A lone phenylalanine sits among lysines and glutamines on one patch of our target, a Rieske domain-containing protein from Sphingomonadales. The binder is a nanobody of 124 residues. Every structure and binding outcome here is a computer prediction, not a measurement.

Target: MSDWVAAAPLDQLQRKKKLVVQVNGEDVLVCLFEGEVYAMADLCVHKHKRLSKGLIFQGKMICPGHQWAFDLKTGWEQQWSRCQPVYDTRVVDGTVEIFPVPRIIDSNPEGCAVQVG

Starting nanobody: QVQLVESGGGLVQTGDSLRLSCAASGRLSSSFIMGWFRQAPGKERELVAAILVINGEEYYADFAKGRFTISRDNAKNMLYLRMSSLKPEDTAVYYCAAIEWPEDDDEAHYRYYWGQGTQVTVSS

Each chain is numbered sequentially, without antibody numbering. Swaps are always in the binder, and each mutant is compared with the working design, the best so far. We begin with the starting nanobody, which has no reliable modelled position on the target.

Does F32->L + Y59->A + W101->F strengthen the binder's hold? Prediction: no, binding gets weaker. Each CDR loop loses aromatic bulk, but neither version docks convincingly, so contacts cannot explain why.

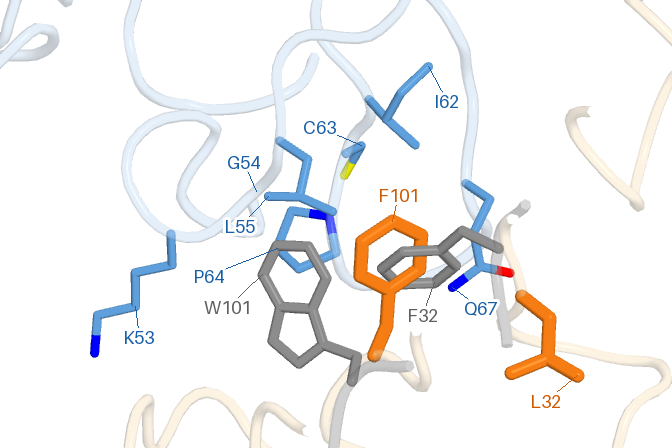
Binder W101->F and F32->L near target L55, I62 and P64, with old side chains gray, new ones orange and target residues blue. Here and below, any dashes link polar atoms that lie close in one sampled model; only those that persist from model to model count as bonds in the text.

Does I99->L + Y110->V weaken or strengthen the association? Prediction: it weakens it. These CDR3 swaps also leave the binder without a dependable pose to interpret.

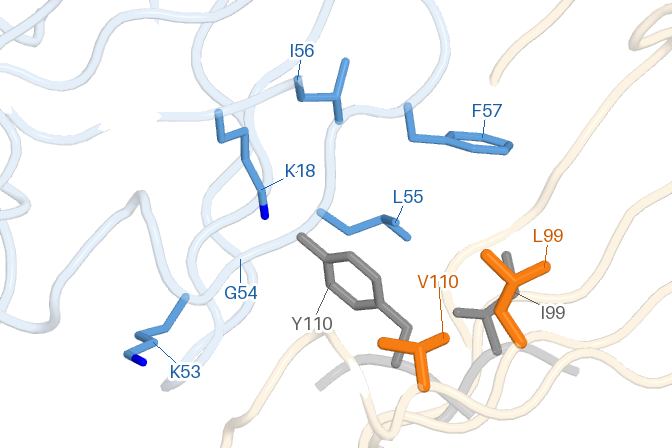
Binder Y110->V and I99->L with target G54, L55 and F57.

Would I regret ordering L52->I + I54->L? Prediction: no, binding improves. A defined pose appears, with CDR2's I52 against target I62 and Q67. Binder L54 rests on target H66 and Q67, forming a backbone hydrogen bond to the latter. Both swaps only move a side-chain branch, which suggests that shape matters here. This becomes the working design.

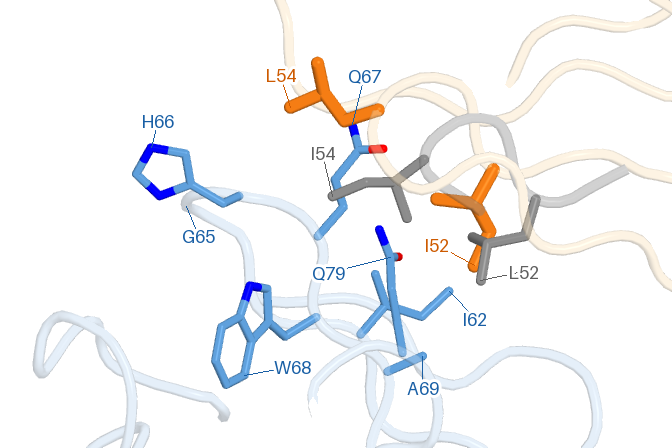
Binder I54->L and L52->I with target I62, H66 and Q67.

Does L54->Y + D105->Q + A108->I disrupt the association? Prediction: yes, it does, and the pose becomes uncertain. Binder D105 only grazed target K53 and A108 had no lasting contact, so the likeliest cause is a bulky ring replacing the well-seated L54.

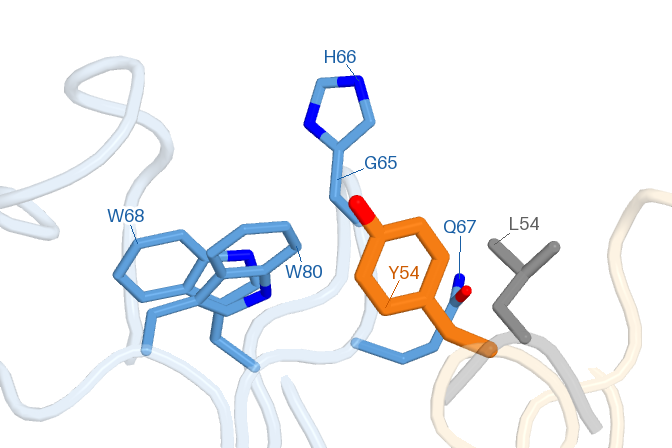
Binder L54->Y with target H66, Q67 and W68.

Does F32->V + N55->T + D105->G + H109->N affect binding? Prediction: it seems to, with a large improvement. In CDR1, F32 only brushed target Q67, whereas the smaller V32 nestles against target L55 and I62. Binder T55 packs against target Q67, replacing N55's hydrogen bond to that residue's backbone. Positions 105 and 109 make little or no contact. Elsewhere, binder S31 gains a backbone hydrogen bond to target Q67, and binder I99 reaches target F57. Better hydrophobic packing is a plausible reason, though no single swap can claim it. All four are kept.

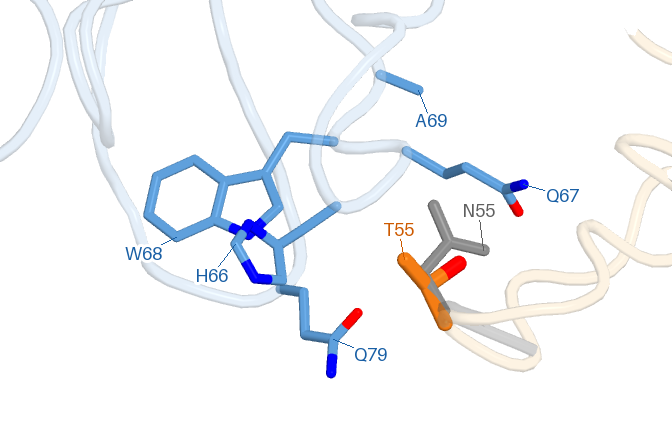
Binder N55->T with target Q67 and Q79.

Does I52->P + V53->P + E107->D tighten the binder's grip? Prediction: no, binding gets much weaker, with no trustworthy pose left. Consecutive prolines may distort CDR2 where I52 meets the target. The shorter aspartate may also strain the salt bridge that binder E107 made with target K18.

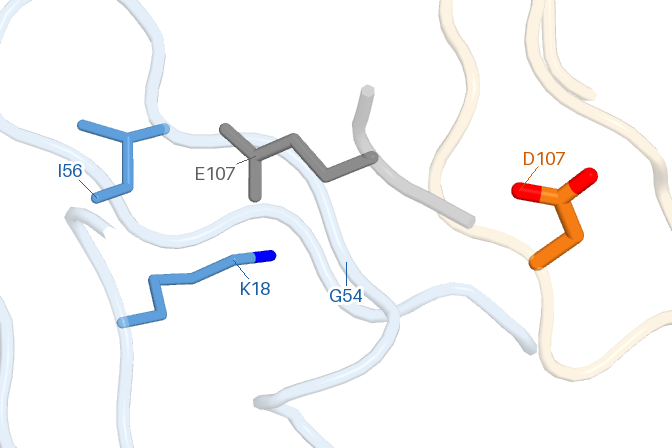
Binder E107->D with target K18 and I56, the mutant laid onto the earlier design's pose.

Does I52->L alone weaken or strengthen the association? Prediction: it weakens it greatly. Leucine still touches target I62 but loses Q67. Binder V32 comes off target L55 and I62, and the backbone bond to target Q67 shifts from binder S31 to S30. A new bond from binder Y110 to the backbone of target G54 does not compensate. Isoleucine's shape apparently helps seat neighboring CDR1.

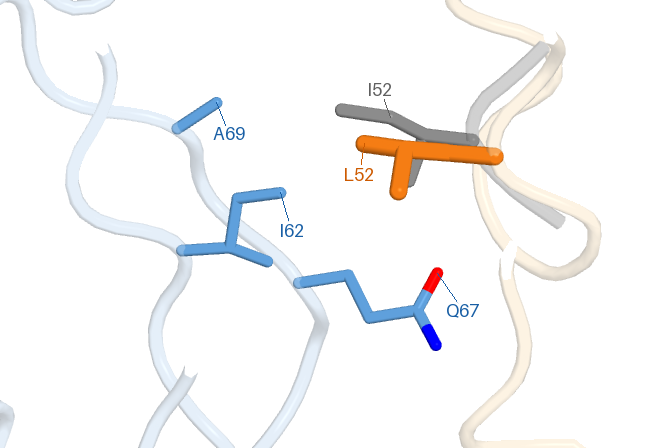
Binder I52->L with target I62, Q67 and A69.

Is I33->L + I52->L + Y59->W an order I'd regret? Prediction: probably, as binding gets worse. Binder L33 keeps target F57 but loses I62. Binder W59 reaches target F57 and I62 while giving up Q58, and binder E57 pairs with target K60. L52 retains both its partners this time, yet binder V32's packing and S31's bond vanish again.

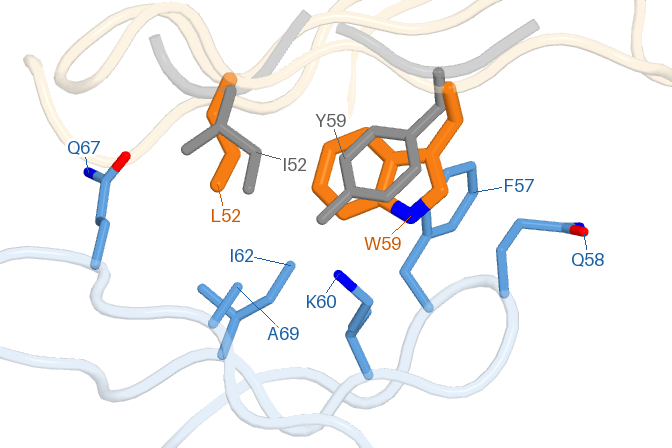
Binder Y59->W and I52->L with target F57, K60, I62 and Q67.

Does G105->D disrupt the association? Prediction: no, it is essentially unaffected. Where glycine skimmed target K53, aspartate makes a salt bridge. Exposed charge pairs often gain little, since water already solvates both partners. The working design keeps glycine.

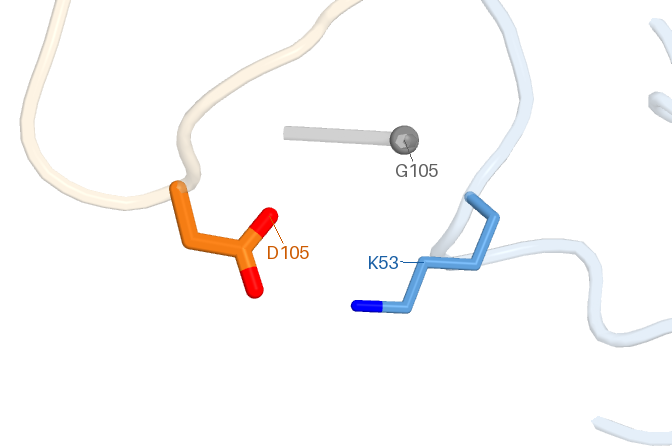
Binder G105->D with target K53, the old binder laid onto the new pose.

Does W101->L change how the binder binds? Prediction: it seems to, and binding improves. This CDR3 leucine keeps tryptophan's contacts with target G54, L55 and P64, dropping only C63. Binder V32 now also reaches target Q67, and binder Y110 bonds to the backbone of target G54. A smaller hydrophobic side chain may let the loops settle more snugly. The swap is carried forward.

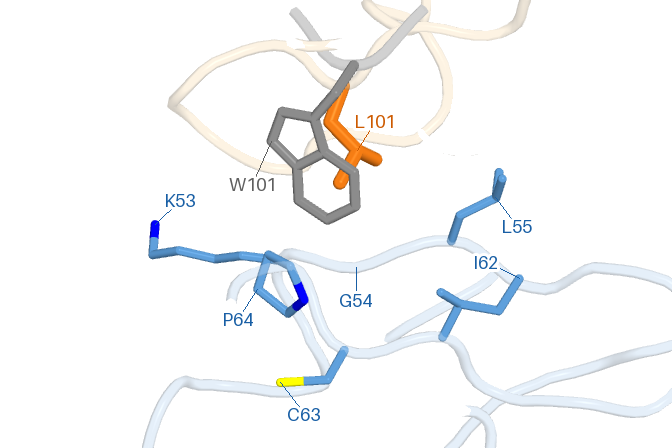
Binder W101->L with target G54, L55, C63 and P64.

Does I52->M strengthen the hold on the target? Prediction: no, binding gets far weaker. Methionine still touches target I62 and Q67, and binder I33 gains target L55. But binder V32 leaves target L55 and I62, and binder S31 loses its bond. As with leucine, the damage seems to fall on CDR1.

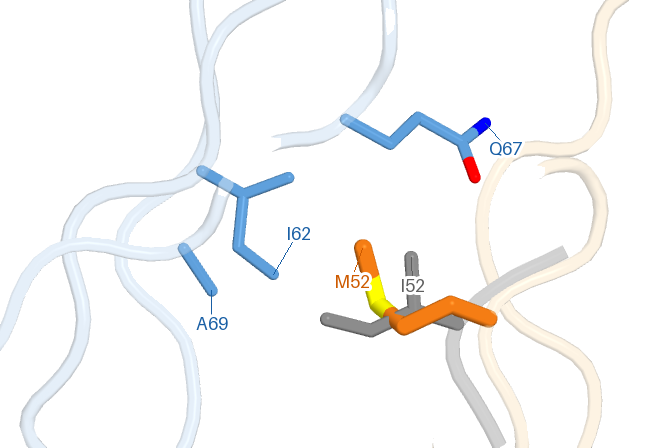
Binder I52->M with target I62 and Q67.

Does Y59->E weaken or strengthen the association? Prediction: it weakens it. The tyrosine, in CDR2, lies against target F57, Q58 and K60. Glutamate forms a salt bridge with that lysine but abandons the other two, so the ring's broad packing appears to be worth more than the charge pair.

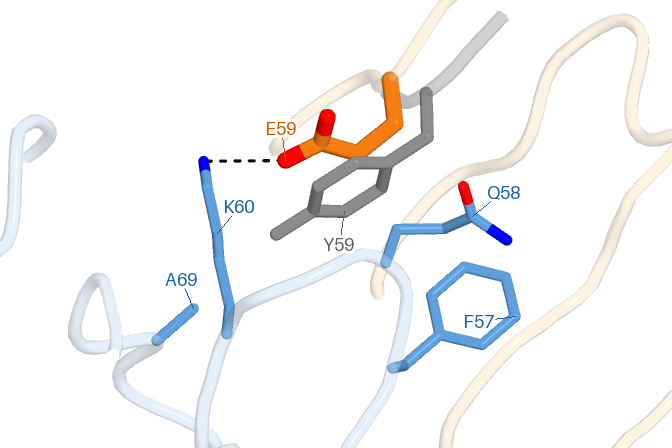
Binder Y59->E with target F57, Q58 and K60.

Would I regret ordering I52->T + P102->R + E103->G + N109->D? Prediction: probably, because binding declines. Threonine branches like isoleucine but is smaller and polar, and it scarcely reaches target I62 and Q67. The swapped CDR3 residues make no steady contact. Binder D106 and Y110 gain backbone bonds with target K53, but binder V32 loses target L55 and I62, and binder L101 loses target G54.

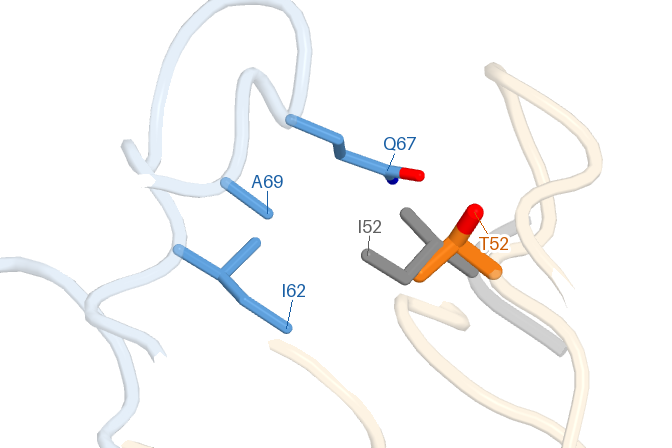
Binder I52->T with target I62 and Q67.

Does I52->S + T55->Y + D104->Y disrupt the association? Prediction: yes, severely, and no credible pose remains. Serine removes most of I52's hydrophobic bulk. A large ring replaces binder T55, which packed on target Q67 and made a backbone bond to Q79. Either could be responsible, while binder D104 had only a glancing contact with target K53.

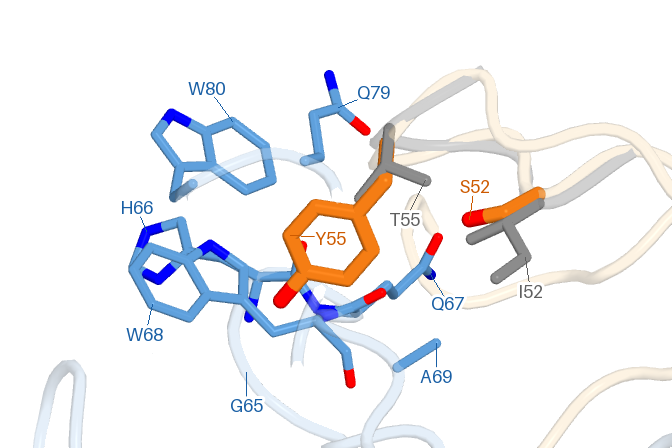
Binder T55->Y and I52->S with target Q67, W68 and Q79, the mutant laid onto the earlier design's pose.

Does L54->W affect binding? Prediction: it seems to, with a sharp weakening. Tryptophan keeps the packing on target H66 and Q67 and the backbone bond, so the contacts do not explain the drop. Together with the earlier tyrosine, it hints that large rings fit poorly here.

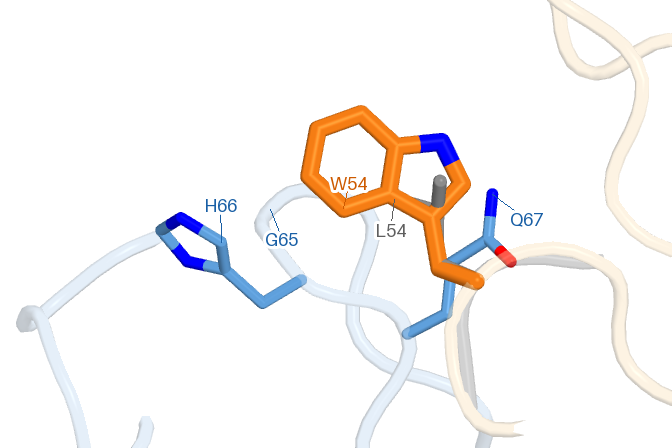
Binder L54->W with target G65, H66 and Q67.

Does V53->P + D104->F strengthen the binder's hold? Prediction: no, binding gets much weaker. Binder F104, like the aspartate, hardly meets target K53. Proline lacks an amide hydrogen and constrains the chain, which may explain why position 53 loses its backbone bond to target Q67. The bonds from binder S31 to target Q67 and binder T55 to target Q79 go too, as does binder V32's contact with target I62.

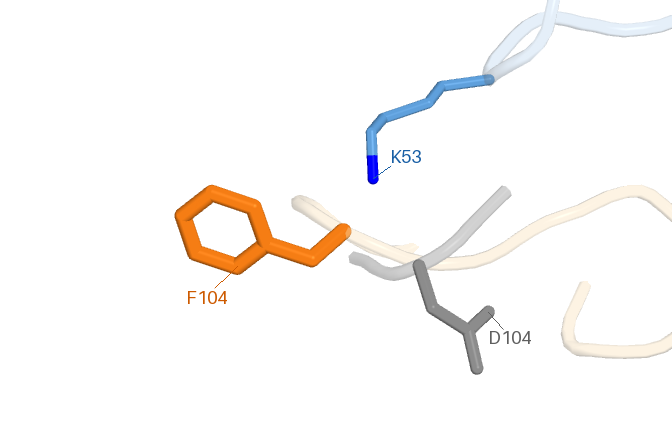
Binder D104->F with target K53.

Does L54->T + Y112->T weaken or strengthen the association? Prediction: it weakens it. Binder T54 adds a hydrogen bond to target Q67 but no longer covers H66, and binder V32 slips off target I62. Position 112 has no stable contact either way, so lost packing at 54 is the likelier cause.

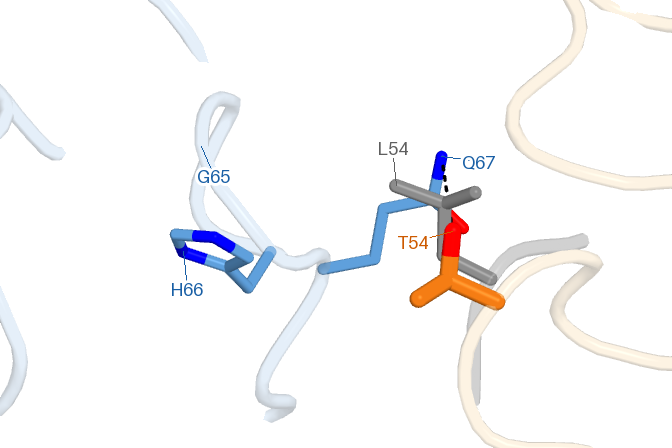
Binder L54->T with target H66 and Q67.

Would I regret ordering V32->P + Y59->F + A108->T? Prediction: no, binding improves. Binder F59 preserves the packing on target F57, Q58 and K60, so the hydroxyl looks dispensable. Binder P32 holds target L55 and Q67 but not I62, and T108 newly skims target R15, K16 and K17. Binder P102 gains target L55, and binder E107 bonds to the backbone of target I56, while the bonds from binder S31 and Y110 disappear. The swaps cannot be credited separately, and all three stay.

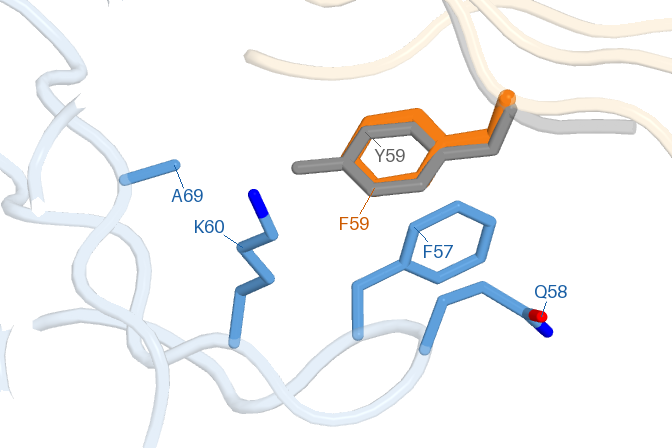
Binder Y59->F with target F57, Q58 and K60.

This last working design is the best overall, with a confidently modelled interface and far better predicted binding than the start.

Final nanobody: QVQLVESGGGLVQTGDSLRLSCAASGRLSSSPIMGWFRQAPGKERELVAAIIVLTGEEFYADFAKGRFTISRDNAKNMLYLRMSSLKPEDTAVYYCAAIELPEDGDETNYRYYWGQGTQVTVSS

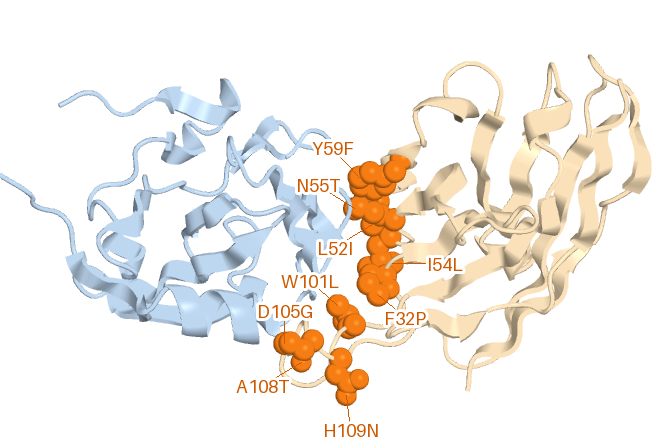
The final complex, with the target pale blue, the binder pale orange and side chains that differ from the start as orange spheres.

What does this target want? The predictions favor closely fitted hydrophobic side chains over its L55, F57 and I62. Binder I33, L47, A50, F59 and I99 surround target F57, with a phenyl ring preferred at 59. Binder 52 is best as isoleucine, spanning target I62 and Q67, and binder 54 as leucine, against target H66 and Q67 with its backbone bond intact. The favored design also has a compact nonpolar residue at binder 32, threonine at 55, and leucine rather than tryptophan at 101, beside target G54 and P64. Binder glutamates 107 and 57 pair with target K18 and K60.

The predictions argue against replacing binder I52 even with close relatives, putting proline at 53 or large rings at 54, and trading good packing for an extra salt bridge or hydrogen bond.